The target is a bacterial transcriptional regulator of the PadR-like family, possibly a single domain of it, and the binder is a nanobody.

The site spans target helices (including Y27, N28, Q31, R35, D45, Y49 and K53), strands (including W65, T68 and R72 through Y76) and loops (including Y25, E69 and S70), numbered as in this target sequence: MATKALIAASTKPMVLSILSYGENYGYNIIQEVERMSGGELQWTDAMLYPVLKRMEKEKLISSRWVKTESGRKRKYYKITDTGRAKLTEEKTQWLNVNTIFESLWGNQDRLSLTEIQIPIQ

The starting nanobody, numbered sequentially rather than by an antibody scheme, is: QVQLVESGGGLVQPGGSLRLSCAASRSFDDDEWVGWYRQAPGKERESVASHTRYRPAIYADSVKGRFTISRDNAKNTVYLQMNSLKPEDTAVYYCTTPDEEKERLSWGQGTQVTVSS

Predicted starting complex, target first:
């Protein structure tokens, strides 16, 4: 189970990653994150929409209103060029940290497992 | 503004089945997510099931294999088939769909499901 701090730090790069595959709307982003995470990440509208608003203010994403076939208005988000540059930066940072952890953890004997085991659920 | 009206709740014995219906005041778009939430006394609302036409439905772990969400867009209706009911399924069940303009879910009034032991 990921901590609140880790979830908060990963939200922006996750949104950018999803939008790099195409335009999307907020509630569908919530559902896709839940599906991809196997239920570990259950974002709410109260959590996601303020993040989207900040990312738009930072010009990482843009939005437009679309009328649907039923006549409703739906807001679609699209990643910008600035957002794609930020995504590349985020990928590099996350992968660098992971490489450091893999180096540190790869130096330990598995049979000395009095240290932390990751539970398999 | 959509109106959602749930029906089909009631009292049922453990192991029993119920089918909930949710009538909407408008049609659903095919790619629109519709869902069921529930709230037991003293607990927070929790997601039970959600559905769109283009993706497999999402279920809470506690109901997988027992509950099935479906929709009939021609009738503007969403269903929740609940099988093998347990006392812990006792709750008010709410139908939902997103309200993108208000950045939140639209909710029905709910229907009570009571599973007596």
């Amino acid at each position: 189970m990921a901590t609140k701090a880790l979830i908060a730090a990963s939200t922006k790069p996750m949104v950018l990653s999803i939008l790099s595959y195409g335009e999307n709307y907020g509630y569908n982003i919530i559902q896709e994150v839940e599906r991809m995470s196997g239920g570990e990440l259950q974002w709410t509208d109260a959590m996601l929409y303020p993040v989207l608003k900040r990312m738009e203010k930072e010009k990482l994403i843009s939005s437009r209103w679309v009328k649907t076939e039923s006549g409703r208005k739906r807001k679609y988000y699209k990643i910008t060029d600035t957002g794609r540059a930020k995504l590349t930066e985020e990928k590099t940072q996350w992968l660098n940290v992971n490489t450091i952890f893999e180096s540190l953890w790869g130096n330990q004997d598995r049979l000395s497992l009095t240290e932390i085991q990751i539970p398999i659920q | 503004q959509v109106q959602l009206v749930e029906s089909g709740g009631g009292l049922v014995q453990p192991g029993g089945s119920l089918r909930l219906s949710c009538a909407a005041s408008r049609s659903f778009d095919d790619d629109e997510w519709v869902g069921w939430y529930r709230q037991a006394p003293g607990k927070e609302r929790e997601s039970v099931a959600s559905h769109t036409r283009y993706r497999p439905a999402i279920y809470a772990d506690s109901v997988k294999g027992r509950f099935t969400i479906s929709r009939d867009n021609a009738k503007n209706t969403v269903y929740l088939q609940m099988n093998s009911l347990k006392p812990e399924d006792t709750a008010v069940y709410y139908c939902t769909t997103p309200d993108e303009e208000k950045e939140r879910l639209s909710w029905g009034q709910g229907t009570q499901v009571t599973v007596s032991s």

All structures and binding effects here are computed; none of these binders has been made or measured. Each trial alters the current lead, initially the starting nanobody, and its changes are dropped unless stated otherwise.

## Trial 1

Problem: Binder I58 rests against target Q31, E34 and R35, binder E100 hydrogen-bonds to target Y49, and binder L105 lies on target Y27. What follows from I58→L, E100→W and L105→F?

Solution: Predicted affinity is much lower, with no reliable pose. The added rings may crowd the interface, though no change is tested alone.

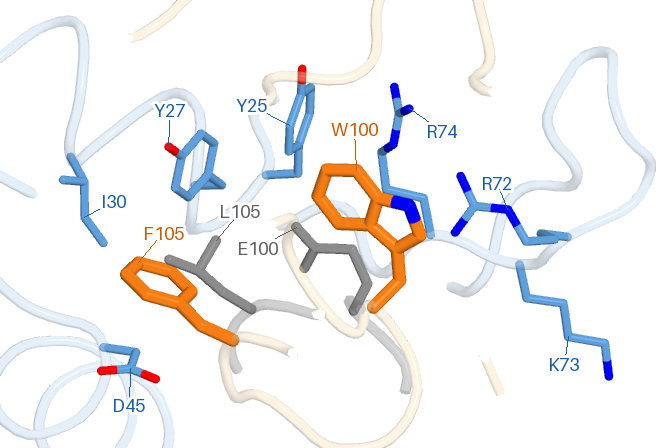
E100→W and L105→F near target Y27, D45 and R74, with old side chains gray, new ones orange and target residues blue. The close-ups each come from a single predicted structure, whose polar contacts are dashed; the text follows the consensus of the predictions, so the two can differ.

## Trial 2

Problem: Binder W33 covers target Y27, N28 and Q31, binder I58 meets the same helix, and binder R104 grazes target D45. How do W33→M, I58→V and R104→Y fare?

Solution: They give far lower predicted affinity and no dependable placement. Shrinking both helix-facing side chains may loosen the fit.

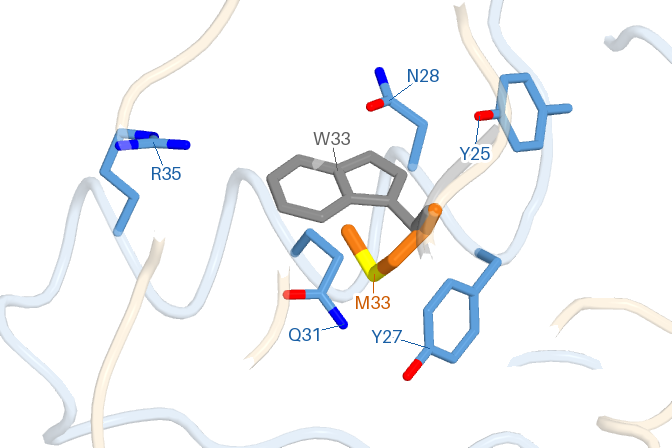
W33→M beside target Y27, N28 and Q31.

## Trial 3

Problem: Binder W33 and S50 hydrogen-bond to target N28 and Q31, respectively, and binder R55 forms a salt bridge with target E32. What about W33→F, S50→G and R55→K?

Solution: Predicted affinity is much lower, and the pose is uncertain. Phenylalanine and glycine lack side-chain hydrogen-bonding groups, which may matter against these amides.

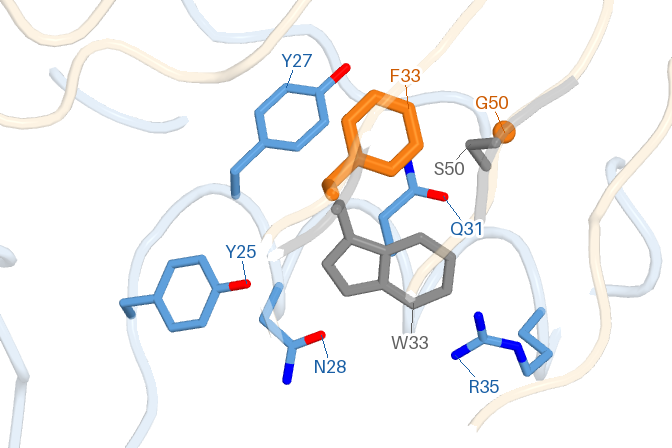
W33→F and S50→G near target N28 and Q31.

## Trial 4

Problem: Binder E101 lies against target W65 and K73, and binder E103 against target Y49. What do E101→K and E103→D do?

Solution: No convincing complex emerges, and predicted affinity is far lower. Lysine may be repelled by target K73, while the shorter aspartate may struggle to reach target Y49.

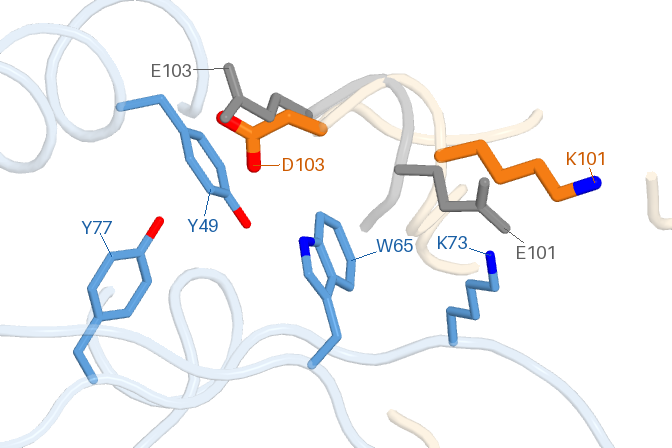
E101→K and E103→D near target Y49, W65 and K73.

## Trial 5

Problem: Binder D31 pairs with target R74, binder R55 pairs with target E32 beside positively charged R35, and binder I58 also meets target R35. Do D31→E, R55→F and I58→L help?

Solution: Predicted affinity ends up much lower, without a trustworthy pose. Phenylalanine removes a repulsion but also a salt bridge, and the other changes may contribute.

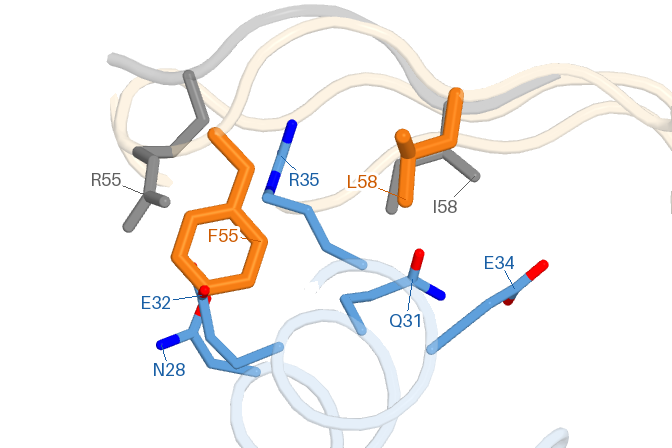
R55→F and I58→L facing target E32, E34 and R35.

## Trial 6

Problem: Binder W33 spreads over target Y27, N28 and Q31, while binder R104 only brushes target D45. What comes of W33→R and R104→P?

Solution: The pair has far lower predicted affinity and no settled pose. Proline may distort CDR3, but its effect cannot be separated from the arginine's.

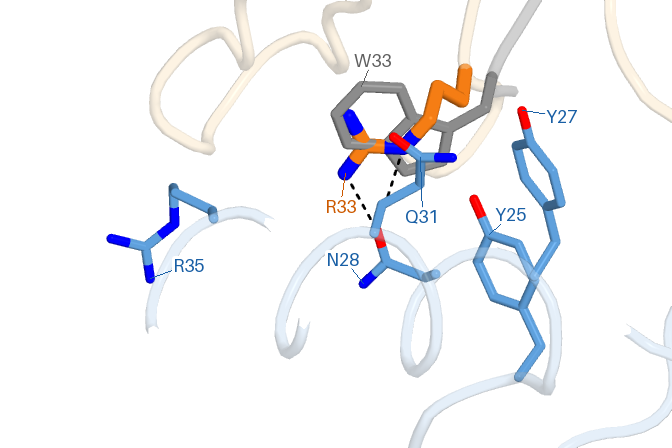
W33→R beside target Y27, N28 and Q31.

## Trial 7

Problem: Binder D31 pairs with target R74, the backbone of binder P56 hydrogen-bonds to target R35, and binder P98 sits on target Y27. How do D31→E, P56→N and P98→I compare?

Solution: Much lower affinity is predicted, and the binder cannot be placed reliably. Replacing both prolines may unsettle the loops.

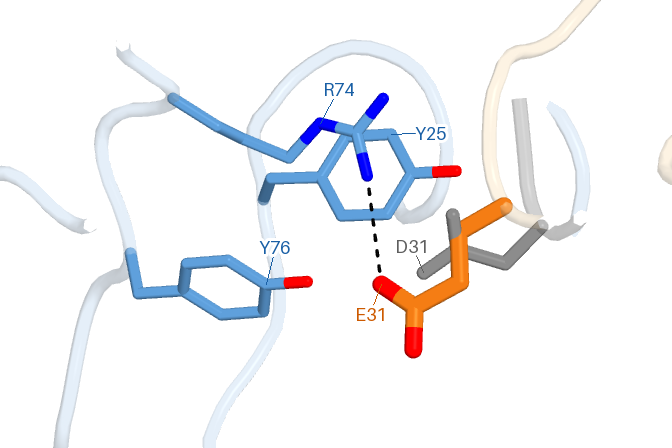
D31→E near target Y25, R74 and Y76.

## Trial 8

Problem: Binder W33 hydrogen-bonds to target N28 and, like binder P98, touches target Y27. What happens with W33→R and P98→A?

Solution: Predicted affinity is higher, and this becomes the current lead. R33 preserves the tryptophan's contacts and adds a backbone hydrogen bond to target Y25, while A98 still touches target Y27. Binder Y37 now reaches target Y27 and Q31, although salt bridges to target R72 are lost. Since W33→R also appears in trial 6, its value evidently depends on the accompanying change.

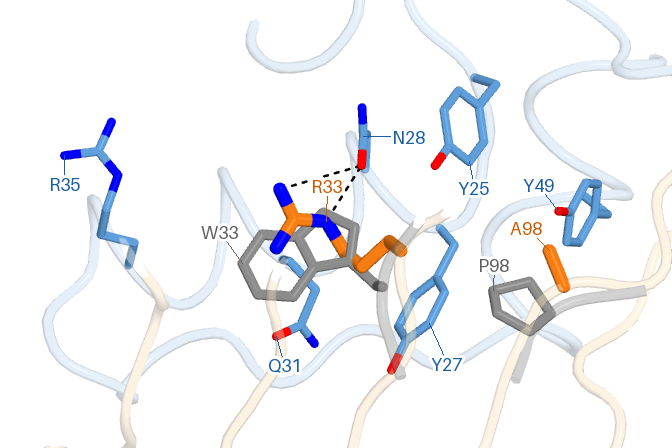
W33→R and P98→A around target Y25, Y27, N28 and Q31.

## Trial 9

Problem: Binder D29 hydrogen-bonds to target T68 and S70 and pairs with target R74, while binder E101 touches target W65. What do D29→P and E101→I bring?

Solution: Predicted affinity is far lower, with no credible pose. Proline cannot supply the aspartate's polar contacts, a plausible cause.

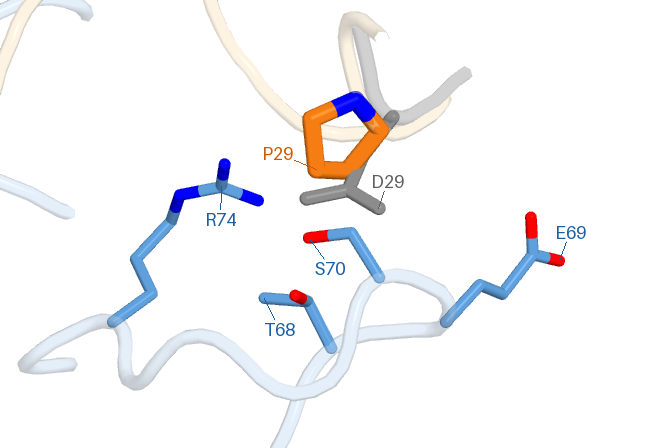
D29→P near target T68, S70 and R74.

## Trial 10

Problem: Binder D31 engages target R74 and Y76, and binder R33 lies across target Y27, N28 and Q31. How do D31→S and R33→S fare?

Solution: The result is much lower predicted affinity. S31 trades its salt bridge to target R74 for a hydrogen bond. S33 hydrogen-bonds to target Y25, N28 and Q31 but packs only against target Y27. New hydrogen bonds apparently fail to replace the lost charge and bulk.

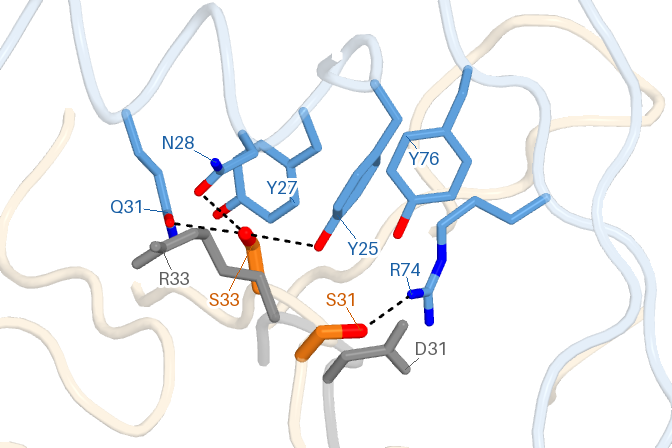
D31→S and R33→S near target Y25, N28, Q31 and R74.

## Trial 11

Problem: Binder R33 hydrogen-bonds to target Y25 and N28, whereas binder A57 has no lasting contact. What follows from R33→I and A57→P?

Solution: Predicted affinity is lower. I33 packs against target Y25, Y27, N28 and Q31 but makes no hydrogen bonds, and P57 stays clear of the target. Packing alone seems insufficient at position 33.

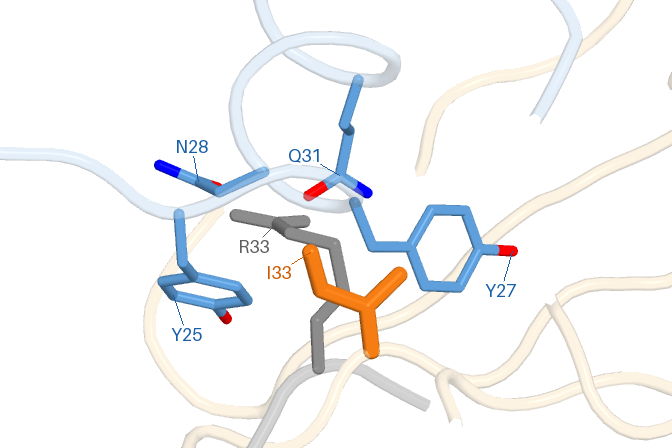
R33→I beside target Y25, Y27, N28 and Q31.

## Trial 12

Problem: Binder R26 touches target R72, and binder D30 sits near target E69, each facing a like charge. What do R26→D and D30→N do?

Solution: They yield higher predicted affinity, and both enter the current lead. D26 only grazes target S70 and R72, and N30 has no steady partner. Binder V2, S27 and E32 now engage target R72, though binder D31 loses its salt bridge to target R74. Relief of repulsion probably explains the gain.

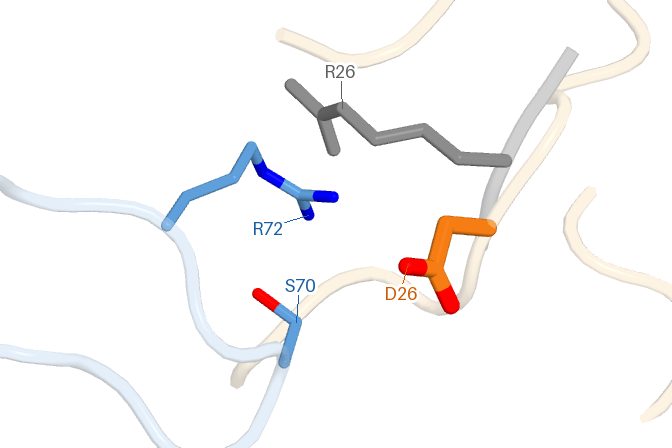
R26→D near target S70 and R72.

## Trial 13

Problem: Binder S27 makes a backbone hydrogen bond to target R72, binder I58 meets target Q31 and R35, and binder E103 pairs with target K53. What about S27→V, I58→L and E103→F?

Solution: Predicted affinity is far lower. The binder shifts: V27 loses the hydrogen bond, L58 leaves target Q31, and F103 touches target Y49 and Y27 but forfeits the salt bridge. Any of these losses could matter.

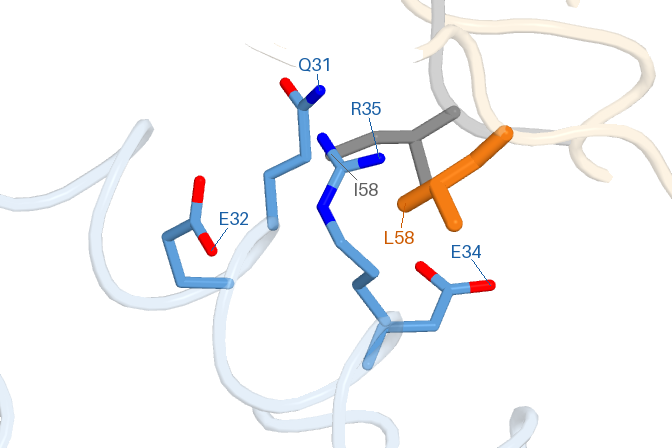
I58→L facing target Q31 and R35.

## Trial 14

Problem: Binder A98 and L105 both touch target Y27, and the backbone of L105 hydrogen-bonds to target D45. What comes of A98→F and L105→P?

Solution: The pose becomes unreliable and predicted affinity much lower. Phenylalanine may be too large here, and proline has no backbone NH to offer target D45.

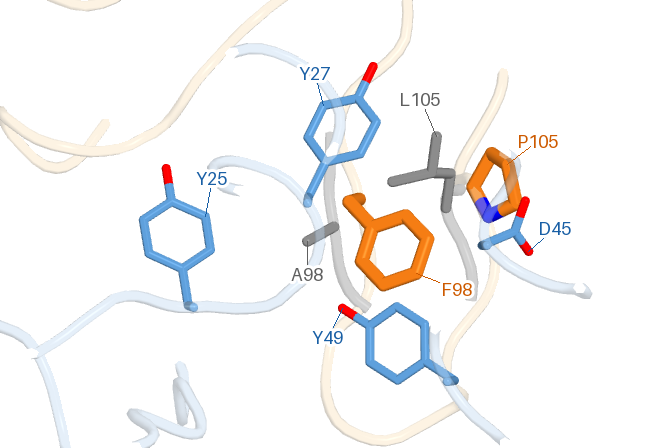
A98→F and L105→P near target Y27 and D45.

## Trial 15

Problem: Binder F28 brushes target R72, and binder L105 nestles against target Y27 and D45. How do F28→Y and L105→V compare?

Solution: Though chemically modest, they give far lower predicted affinity and no firm pose. Valine may be too short, or the new hydroxyl may disturb CDR1.

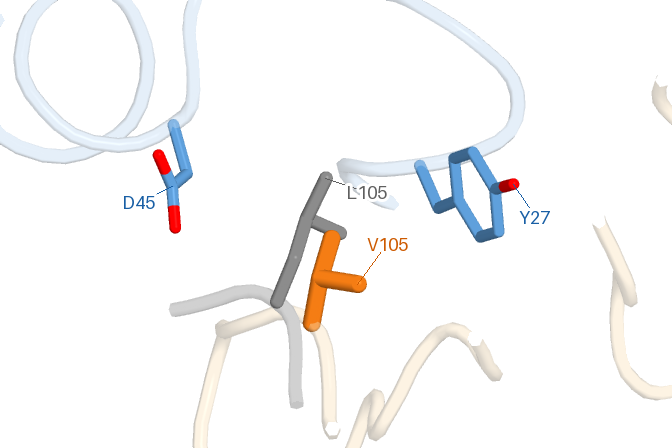
L105→V near target Y27 and D45.

## Trial 16

Problem: Binder S27 bonds to target R72 through its backbone, binder A57 has no steady partner, and binder E100 lies among target Y25, Y49, W65, R74 and K75. What happens with S27→G, A57→P and E100→D?

Solution: Higher affinity is predicted, and all three join the current lead. G27 keeps its bond, and P57 remains out of contact. D100 retains a hydrogen bond to target Y49 and adds one to the backbone of target K75. Binder D29 gains bonds to target E69 and S70. A shorter acid and a more flexible CDR1 may both help, but neither is isolated.

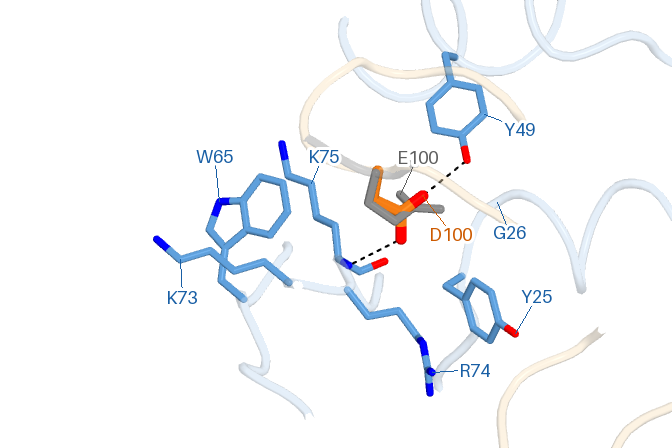
E100→D among target Y49, W65, R74 and K75.

## Trial 17

Problem: Binder T96 touches target Y27, and binder E101 lies against target W65 and K73. Do T96→W and E101→Q help?

Solution: Predicted affinity is much lower. Q101 keeps the same neighbors, but W96 scarcely reaches target Y27, and binder R33 loses packing against target Y27 and N28. Tryptophan may pry this patch apart, and losing the charge near target K73 may also cost.

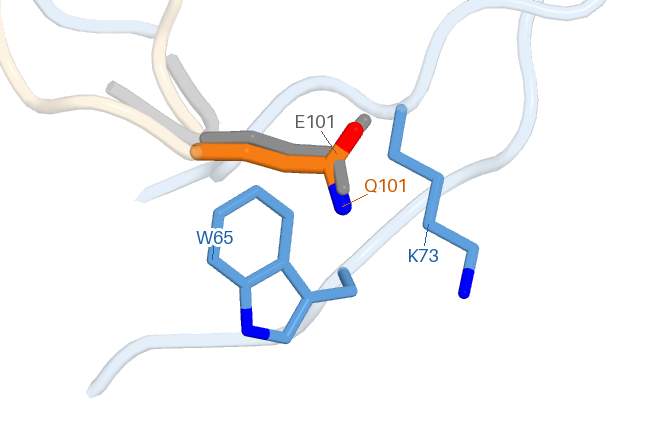
E101→Q beside target W65 and K73.

## Trial 18

Problem: Binder G27 bonds to target R72 through its backbone, and binder S50 hydrogen-bonds to target Q31. What do G27→V and S50→A bring?

Solution: Lower affinity is predicted. V27 keeps its bond, while A50 merely touches target Q31. Binder D29 loses hydrogen bonds to target T68, E69 and S70, suggesting that valine may reshape CDR1.

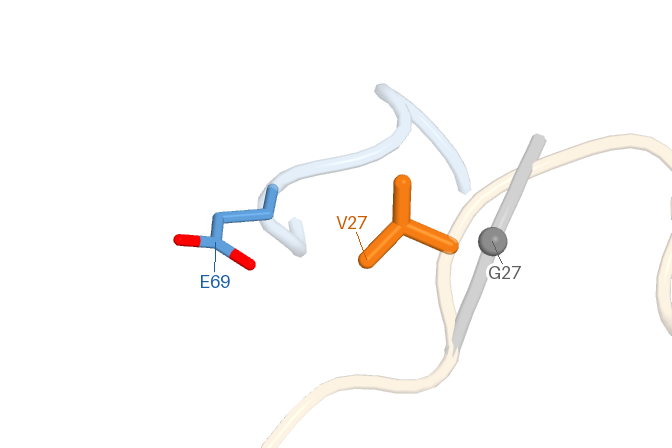
G27→V near target E69.

## Trial 19

Problem: Binder D26 grazes target S70 and R72, binder D29 pairs with target R72 and R74, and binder D100 bonds to target Y49 and K75. How do D26→Y, D29→S and D100→Y fare?

Solution: Predicted affinity is far lower, with no dependable pose. Removing three acids from beside a positively charged surface is the likely reason.

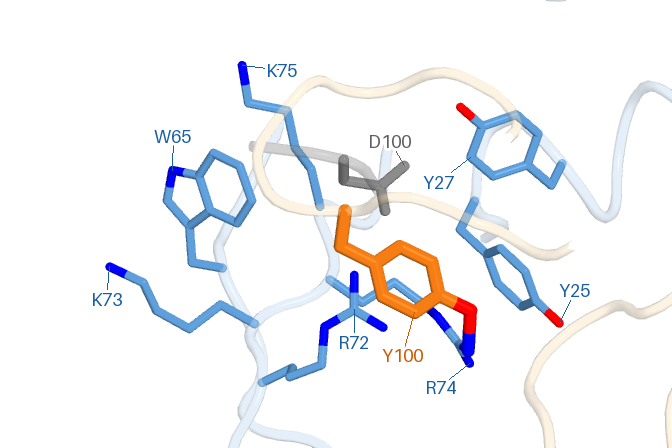
D100→Y near target W65, R74 and K75.

## What the target wants

The best design comes from trial 16 and carries R26→D, S27→G, D30→N, W33→R, A57→P, P98→A and E100→D. Its modelled interface is confident, and its predicted affinity is much higher than at the start.

Its sequence is: QVQLVESGGGLVQPGGSLRLSCAASDGFDNDERVGWYRQAPGKERESVASHTRYRPPIYADSVKGRFTISRDNAKNTVYLQMNSLKPEDTAVYYCTTADDEKERLSWGQGTQVTVSS

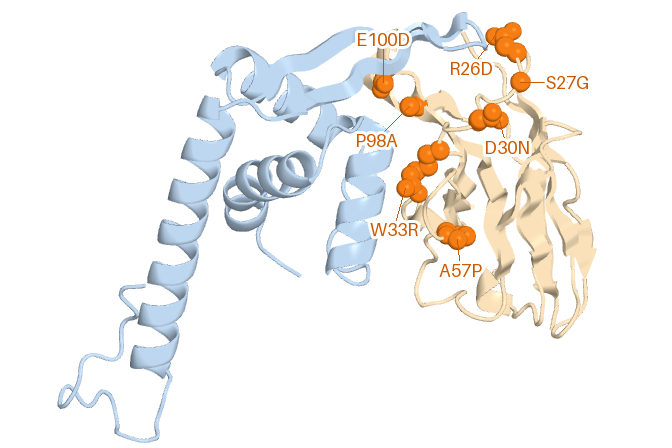
The final complex, with the target pale blue, the binder pale orange and changed side chains as orange spheres.

The predictions favor acids facing the target's basic stretch from R72 to K75, at binder D29, D31, E32, D100 and E101, with binder E103 pairing with target K53. Binder D29 also holds the target's T68 to S70 turn, perhaps helped by glycine at binder position 27.

Against target Y27, N28 and Q31, they favor a long, hydrogen-bonding side chain at binder position 33, here arginine together with A98. Binder Y37, T96 and L105 surround target Y27, while binder S50 offers target Q31 a hydroxyl and binder I58 packs beside it.

Since changes always come in groups, the cautions are inferences. The predictions disfavor like charges opposite target R72 and E69, loss of the contacting acids, large aromatics at binder positions 96, 98, 100 and 105, and even conservative replacements of binder I58 or L105.